Client: The target is the uncharacterized Caenorhabditis elegans protein R07B1.6, possibly just one domain of it: MHLFFAHILAVSIVVRITDSCAATSGTTTTTIAPTTCTTCTTDLIGIVTGNDGDMTPTSAITADANGCSVITYTCERTPVVATDVVLITFYSDSQNPTDVGTENGVGTANVVMNCVNGQWVKEGIVINDVECQIIT

The starting binder is this antibody Fv: VH: EVQLVESGGGLVQPGGSLRLSCAASGFTFDVSIMNWVRQAPGKGLEWVGQILFKLLGYTTHYAESVKGRFTISRDDSKNSLYLQMNSLKTEDTAVYYCAREGHGEFSGINYWGQGTTVTVSS VL: DIVMTQTPLSLSVTPGQPASISCKSSQSLLKNGRKTLLNWVLQKPGQSPQRLIYEVSKRFSGVPDRFSGSGSGTDFTLKISRVEAEDVGVYYCMQNLNLYTFGQGTKLEIK

Co-folded model of the target and the binder:
Amino acid sequence: MHLFFAHILAVSIVVRITDSCAATSGTTTTTIAPTTCTTCTTDLIGIVTGNDGDMTPTSAITADANGCSVITYTCERTPVVATDVVLITFYSDSQNPTDVGTENGVGTANVVMNCVNGQWVKEGIVINDVECQIIT
Amino acid sequence: EVQLVESGGGLVQPGGSLRLSCAASGFTFDVSIMNWVRQAPGKGLEWVGQILFKLLGYTTHYAESVKGRFTISRDDSKNSLYLQMNSLKTEDTAVYYCAREGHGEFSGINYWGQGTTVTVSS
Amino acid sequence: DIVMTQTPLSLSVTPGQPASISCKSSQSLLKNGRKTLLNWVLQKPGQSPQRLIYEVSKRFSGVPDRFSGSGSGTDFTLKISRVEAEDVGVYYCMQNLNLYTFGQGTKLEIK
Repeated sequence: MHLFFAHILAVSIVVRITDSCAATSGTTTTTIAPTTCTTCTTDLIGIVTGNDGDMTPTSAITADANGCSVITYTCERTPVVATDVVLITFYSDSQNPTDVGTENGVGTANVVMNCVNGQWVKEGIVINDVECQIIT
Repeated sequence: EVQLVESGGGLVQPGGSLRLSCAASGFTFDVSIMNWVRQAPGKGLEWVGQILFKLLGYTTHYAESVKGRFTISRDDSKNSLYLQMNSLKTEDTAVYYCAREGHGEFSGINYWGQGTTVTVSS
Repeated sequence: DIVMTQTPLSLSVTPGQPASISCKSSQSLLKNGRKTLLNWVLQKPGQSPQRLIYEVSKRFSGVPDRFSGSGSGTDFTLKISRVEAEDVGVYYCMQNLNLYTFGQGTKLEIK
């Protein structure tokens, strides 16, 4: 009696496993595979240079609570100069451009982006470039 | 989407005062340099002044034609830009635009509000 | 102050034909030997201004490629290769080297 109910629950588990396999085979247009949030690389972000105060930011990729990739770009001199006014601007398209936003800081500034569908995203917008500027 | 909405325009007599407001949304207002630009009826665009952001000391700059009479201020907690206009003259009659600057590659005025009309007449 | 001078002040163009607008600055707009801070702004009838071109020749997002900017030093040109009805409005050159100064504007009309 008790073991038959456990076997019925096992059938529910098998159906759940089958559903995950079927989801990857036929309906890729509406479902994001979990691994596409771990595939983003630093090569997806261009570094804008040539403007006054421009320098190369540093980057680090970590994981969020769901295991998805997060990139942090850090804009600062080495060693940090505590009186610097620092800007880091992020763009959707630096060649036909509208800037998306800017972070600032004293001595350092950071921008954080999430990997979504194989692209770096901030506030629902794909980011393709960053620009680090020191204003002294 | 970037939005800039000016208000506070109206009819005022010469020597009077008026305060314009600009409500901003859709961008990082607290790190943006903000500007006022005006356009007299049937005339071209004229830059009025700007205010820098907090880390740049909220420094202001003005066109010579308005220096000493106009004051630009901002409230970052309300995403709002202000233009206090004193000792108004008939030549101050214009549409007044709130304008945002970009940073870095796109520095300079790149977004404009719809404008608010100021009429200075007896 | 940097003075910006536009010619012509008014231009009437048959649809599909090219248009050309000249802008001269009272001094070089070159910053630090690297970038020339000359912009083109369009104000369509009943609308707010919008930036078209920055750094002499770079188009803003959504600006059609029939718009092209050129020039150097103090002499600049905006060209429209094939004028369309939506191109009507007033075109301003603008410097952002030292605060802001606009040209007088060029009104573009369709014949």

Where does it sit?

Consultant: Across several strands and neighbouring loops. Binder residues carry HC or LC for heavy or light chain, and numbering is sequential along each chain. In CDR-H2, HC Phe53, Leu55 and Leu56 cover a hydrophobic patch around target Val85 and Leu87. The CDR-H3 backbone hydrogen-bonds to target Tyr91, Glu131 and Gln133, while HC Arg100 pairs with target Asp99. CDR-L1 meets target Asn51 and Asp52. All structures and binding effects here are computed predictions, not laboratory measurements.

Client: What does the first trial, HC Gly104Trp + LC Phe60Tyr, do?

Consultant: It is predicted to diminish binding sharply. In the parent sequence, meaning the best design so far, the HC Gly104 backbone bonds to target Gln133 and LC Phe60 grazes target Pro97. The mutant cannot be placed reliably. Tryptophan may be too bulky there, though neither mutation is isolated.

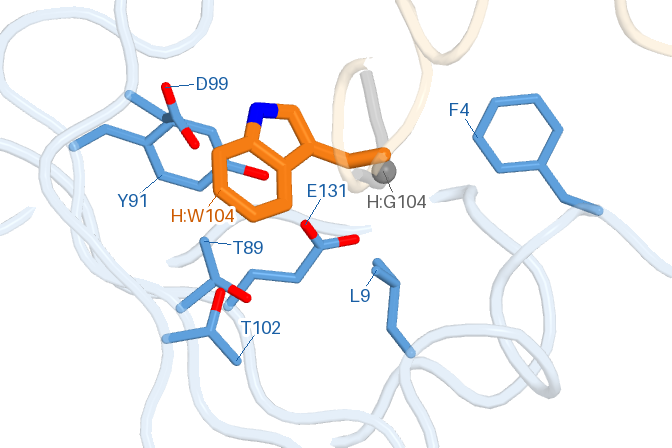
HC Gly104Trp near target Tyr91 and Glu131, with the old binder overlaid on the new pose, the old side chain gray, the new one orange and target residues blue. The close-ups each come from a single predicted structure, whose polar contacts are dashed; the discussion ignores those that don't recur across predictions.

Client: And HC Ile33Tyr + HC Glu105Arg + HC Phe106Leu?

Consultant: That combination is predicted to be very damaging. HC Ile33 has no stable contact, but HC Glu105 hydrogen-bonds to target Asn51, and HC Phe106 rests against target Tyr91, Ser94 and Pro97. No trustworthy arrangement emerges afterwards, so contacts cannot identify the cause.

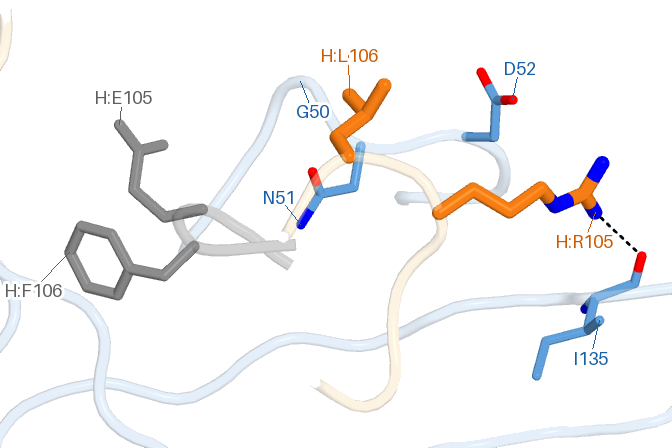
HC Glu105Arg + HC Phe106Leu with target Asn51, Asp52 and Ile135, the old binder overlaid on the new pose.

Client: What about HC Glu105Pro + LC Lys31Arg?

Consultant: Binding is predicted to diminish greatly. LC Arg31 preserves the salt bridge to target Asp52. HC Pro105, however, trades hydrogen bonds with target Asn51, Tyr91 and Glu131 for contact with target Leu87 and Ile135, and the binder shifts. Proline lacks an amide hydrogen and restricts the backbone, which plausibly upsets this bonding.

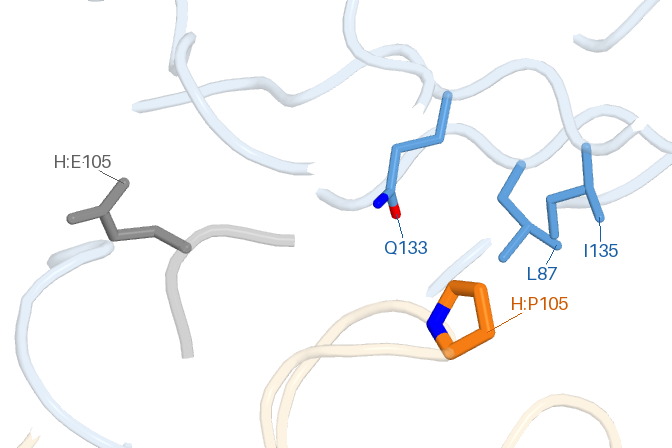
HC Glu105Pro with target Leu87, Gln133 and Ile135, the old binder overlaid on the new pose.

Client: How does HC Thr28Ser + LC Asn32Ser fare?

Consultant: It is predicted to be damaging. HC Ser28 gives up a faint touch on target Gly101 and Thr102, and the shorter LC Ser32 loses the hydrogen bond to target Asp52. The HC Val31 packing and HC Arg100 salt bridge also disappear, so the cost may be partly indirect.

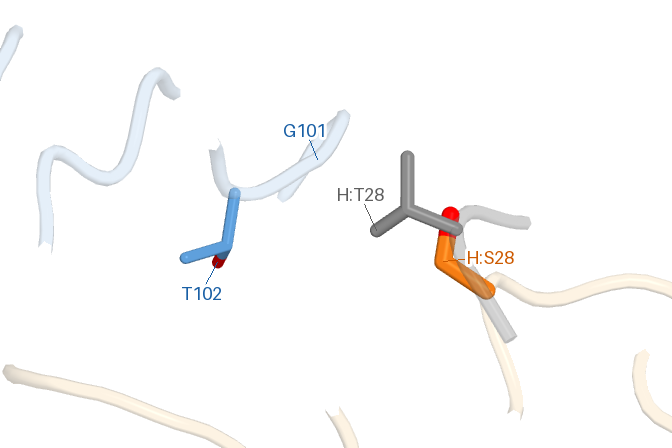
HC Thr28Ser beside target Gly101 and Thr102.

Client: What happens with HC Phe106Arg alone?

Consultant: It is predicted to be tolerated, with no real change, so the parent sequence stays. Ring packing against target Tyr91 and Pro97 gives way to hydrogen bonds with target Gln95, while HC Arg100 swaps its salt bridge for a bond to the target Pro97 backbone. Gains and losses seem to cancel.

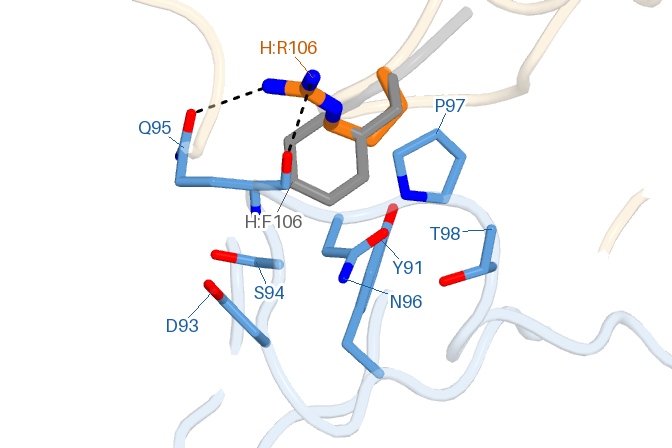
HC Phe106Arg among target Tyr91, Ser94, Gln95 and Pro97.

Client: And LC Lys35Asn + LC Ser61Gln?

Consultant: This pair is predicted to diminish binding. LC Gln61 adds a hydrogen bond to target Asn96, but LC Asn35 loses the lysine's bond to target Asn51. Several heavy-chain contacts with target Val85 and Leu87 also go, which may outweigh the new polar bonds.

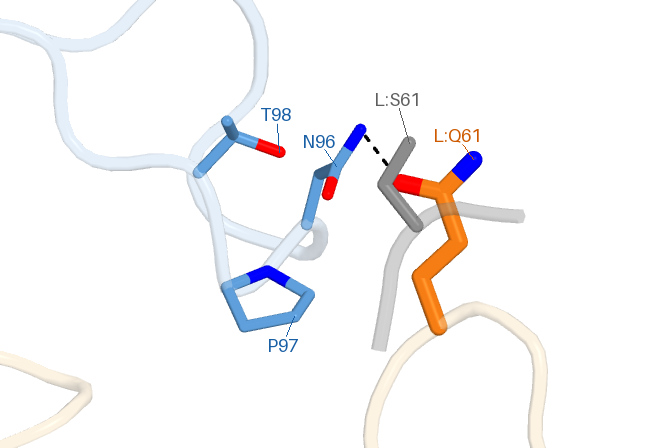
LC Ser61Gln beside target Asn96, Pro97 and Thr98.

Client: What of HC Thr28Ser + LC Lys35Tyr?

Consultant: It is predicted to be severely damaging. The binder has no dependable placement, so its new contacts are unknown. HC Thr28 only skims the target, whereas LC Lys35 bonds to target Asn51. A rigid ring may suit that loop poorly, but the blame cannot be divided.

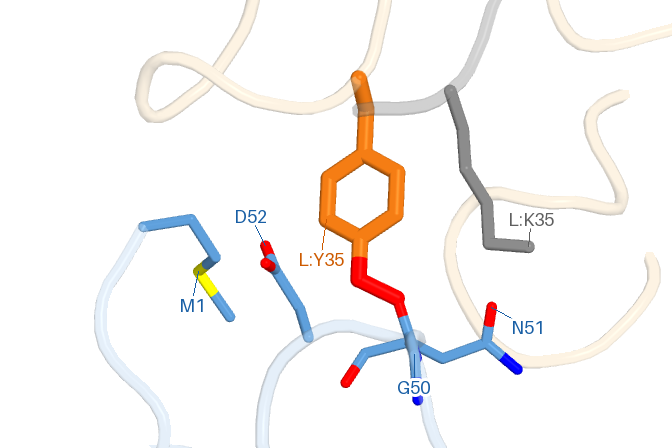
LC Lys35Tyr near target Gly50, Asn51 and Asp52.

Client: How about HC Gly108Thr + LC Asn32Asp + LC Lys35Arg?

Consultant: Together they are predicted to diminish binding steeply, leaving the pose uncertain. HC Gly108 has no lasting contact, while LC Asn32 and Lys35 bond to target Asp52 and Asn51, respectively. LC Asp32 would put like charges together, making repulsion one possible explanation.

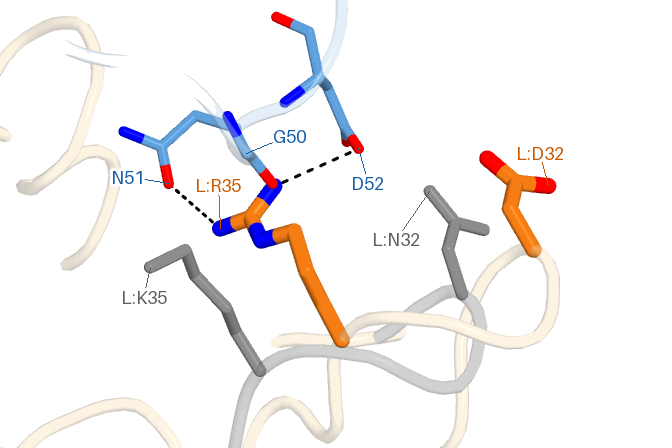
LC Asn32Asp + LC Lys35Arg near target Gly50, Asn51 and Asp52.

Client: What does HC Leu52Lys + HC Glu105Arg + HC Phe106Leu do?

Consultant: It is predicted to be slightly advantageous and becomes the parent sequence. HC Arg105 drops the bond to target Asn51, but lies against target Val48 and Tyr91, bonds to the target Ser94 backbone and forms a salt bridge with target Asp129. A positive charge plausibly suits this acidic neighbourhood. HC Leu106 keeps contact with target Tyr91 and Pro97.

HC position 52 makes no consistent contact before or after. Contacts therefore leave unexplained why the same CDR-H3 pair fares so differently in the trial with HC Ile33Tyr.

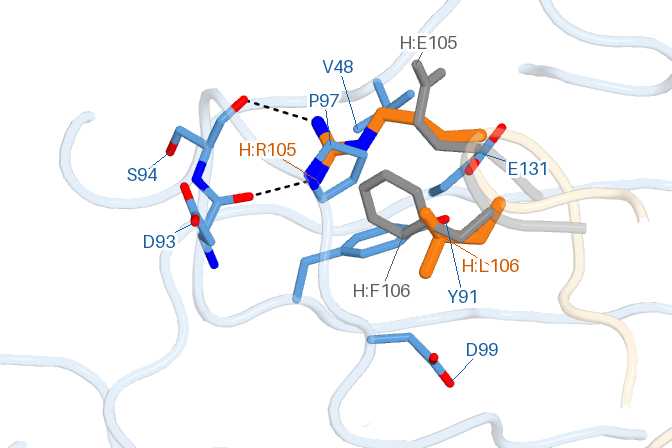
HC Glu105Arg + HC Phe106Leu among target Val48, Tyr91, Ser94 and Pro97.

Client: And HC Gly104His on that parent sequence?

Consultant: This mutation is predicted to be highly damaging. The glycine's backbone bonds to target Gln133, whereas the histidine variant finds no convincing placement. Taken with the tryptophan trial, this suggests the position needs glycine's small size or backbone freedom.

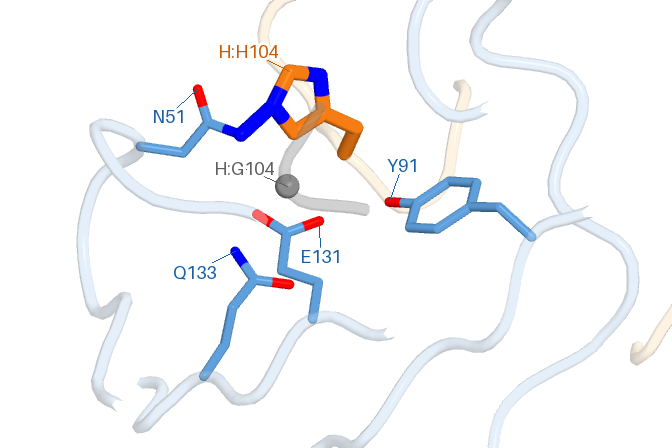
HC Gly104His near target Tyr91, Glu131 and Gln133.

Client: What about HC Ile33Tyr + LC Leu37Lys?

Consultant: The pair is predicted to boost binding, and both mutations are carried forward. Neither original residue holds the target steadily. HC Tyr33 now just brushes target Ile135, and LC Lys37 still lacks a regular partner. Elsewhere, HC Phe53 gains target Val85 while HC His103 loses target Thr102. These small changes do not clearly explain the gain.

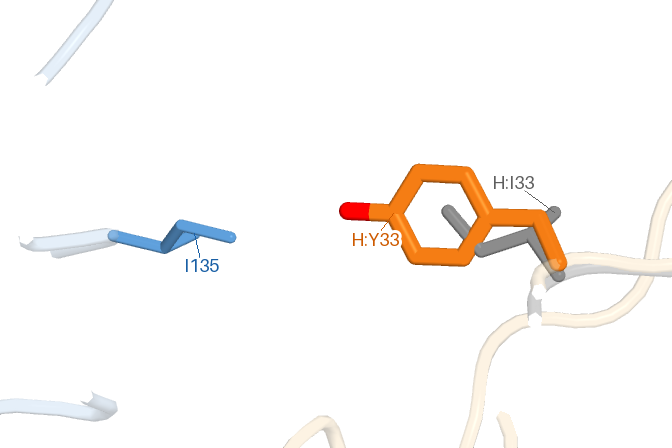
HC Ile33Tyr beside target Ile135.

Client: How does LC Asn32Ser fare by itself?

Consultant: Predicted binding is essentially unchanged, and the mutation is not kept. In this parent sequence the asparagine only grazes target Asp52, as does the serine, so there is probably little to lose. LC Lys37 picks up a salt bridge to that aspartate.

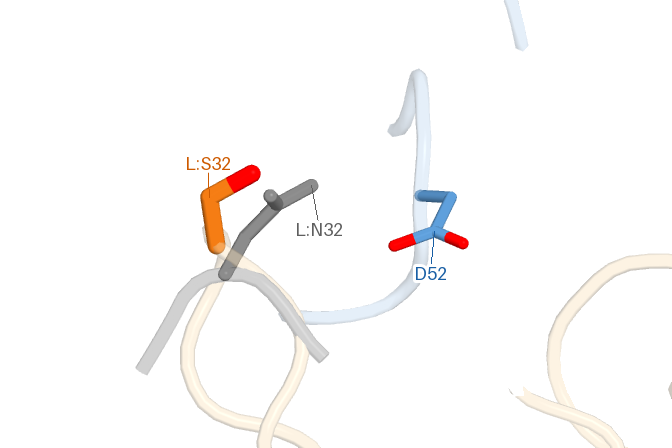
LC Asn32Ser beside target Asp52.

Client: And HC Leu106His + LC Arg34His?

Consultant: They are predicted to be tolerated without benefit, so the parent sequence stands. HC His106 gives up packing with target Tyr91, Thr98 and Asp99 but bonds to the target Pro97 backbone. LC His34 loses a marginal contact with target Gly50 and Asn51. New bonds from HC Tyr111 to target Asn96 and Thr98 may compensate.

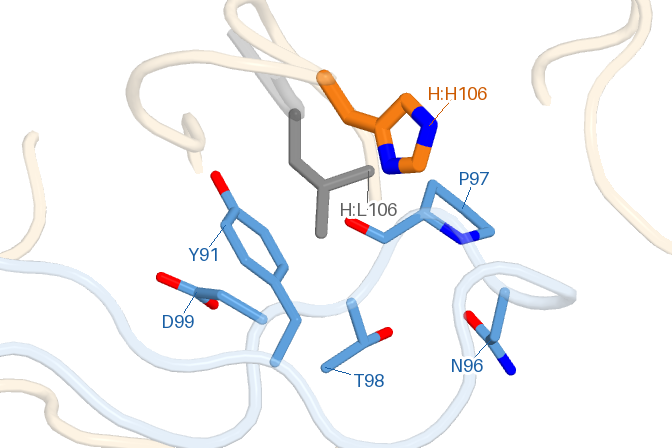
HC Leu106His among target Tyr91, Pro97, Thr98 and Asp99.

Client: What comes of HC His103Asp + LC Lys35Thr + LC Ser61Asn?

Consultant: Binding is predicted to diminish drastically, with no reliable pose. Both light-chain residues touch the target only lightly beforehand, while HC His103 leans on target Leu87. A carboxylate against that hydrophobic side chain could be costly, though this trial does not isolate it.

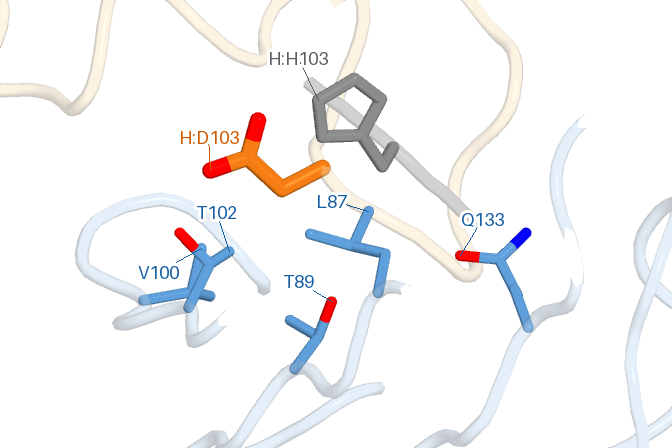
HC His103Asp near target Leu87, Thr89 and Thr102.

Client: What about HC Gly108Thr alone?

Consultant: It is predicted to boost binding slightly and joins the parent sequence. Neither residue steadily engages the target, but HC His103 regains its backbone hydrogen bond to target Tyr91. Threonine is less flexible than glycine and may help hold the loop in shape.

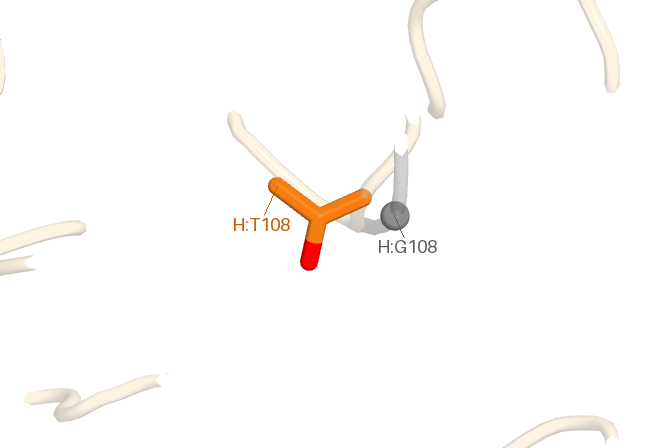
HC Gly108Thr, with no target residue close enough to be drawn.

Client: And LC Lys35Thr?

Consultant: That is predicted to be tolerated, with no clear difference, and is not adopted. Packing against target Gly50 fades to a light touch, and HC Arg105 loses a backbone bond to target Tyr91. The lysine appears dispensable in this setting.

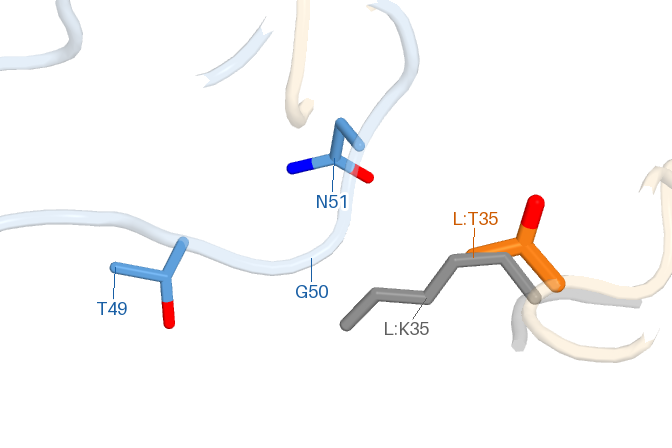
LC Lys35Thr beside target Thr49, Gly50 and Asn51.

Client: Which design is best overall?

Consultant: The one carrying HC Ile33Tyr + HC Leu52Lys + HC Glu105Arg + HC Phe106Leu + HC Gly108Thr + LC Leu37Lys, which together are predicted to boost binding greatly over the start: VH: EVQLVESGGGLVQPGGSLRLSCAASGFTFDVSYMNWVRQAPGKGLEWVGQIKFKLLGYTTHYAESVKGRFTISRDDSKNSLYLQMNSLKTEDTAVYYCAREGHGRLSTINYWGQGTTVTVSS VL: DIVMTQTPLSLSVTPGQPASISCKSSQSLLKNGRKTKLNWVLQKPGQSPQRLIYEVSKRFSGVPDRFSGSGSGTDFTLKISRVEAEDVGVYYCMQNLNLYTFGQGTKLEIK

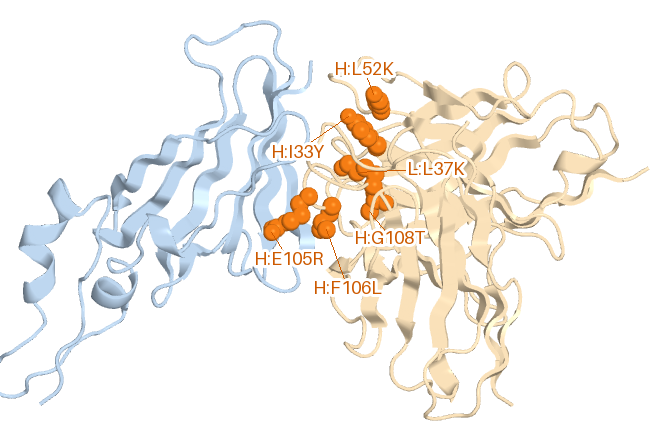
The whole final complex, with the target pale blue, the binder pale orange and side chains that differ from the start as orange spheres.

Client: What does this target want from a binder?

Consultant: The predictions favor a CDR-H3 whose backbone, at HC positions 103 to 105, bonds to target Tyr91, Glu131 and Gln133. The preferred residues are HC His103 against target Leu87, HC Gly104, and HC Arg105 reaching target Asp129, although that arginine's value depends on the accompanying mutations. HC position 106 accepts varied side chains, and HC Thr108 seems to help indirectly.

Around this core, they favor hydrophobic HC Phe53, Leu55 and Leu56 over target Val85, Leu87, Val106 and Ile135, with HC Val31 against target Thr102 and Asn104. Positive side chains meet the acidic spots: HC Arg100 at target Asp99, and LC Lys31 and Arg34 at target Asp52.

They disfavor bulk at HC position 104. Less certainly, because these appear only in combinations, they also disfavor proline at HC 105, aspartate at HC 103 or LC 32, and tyrosine at LC 35.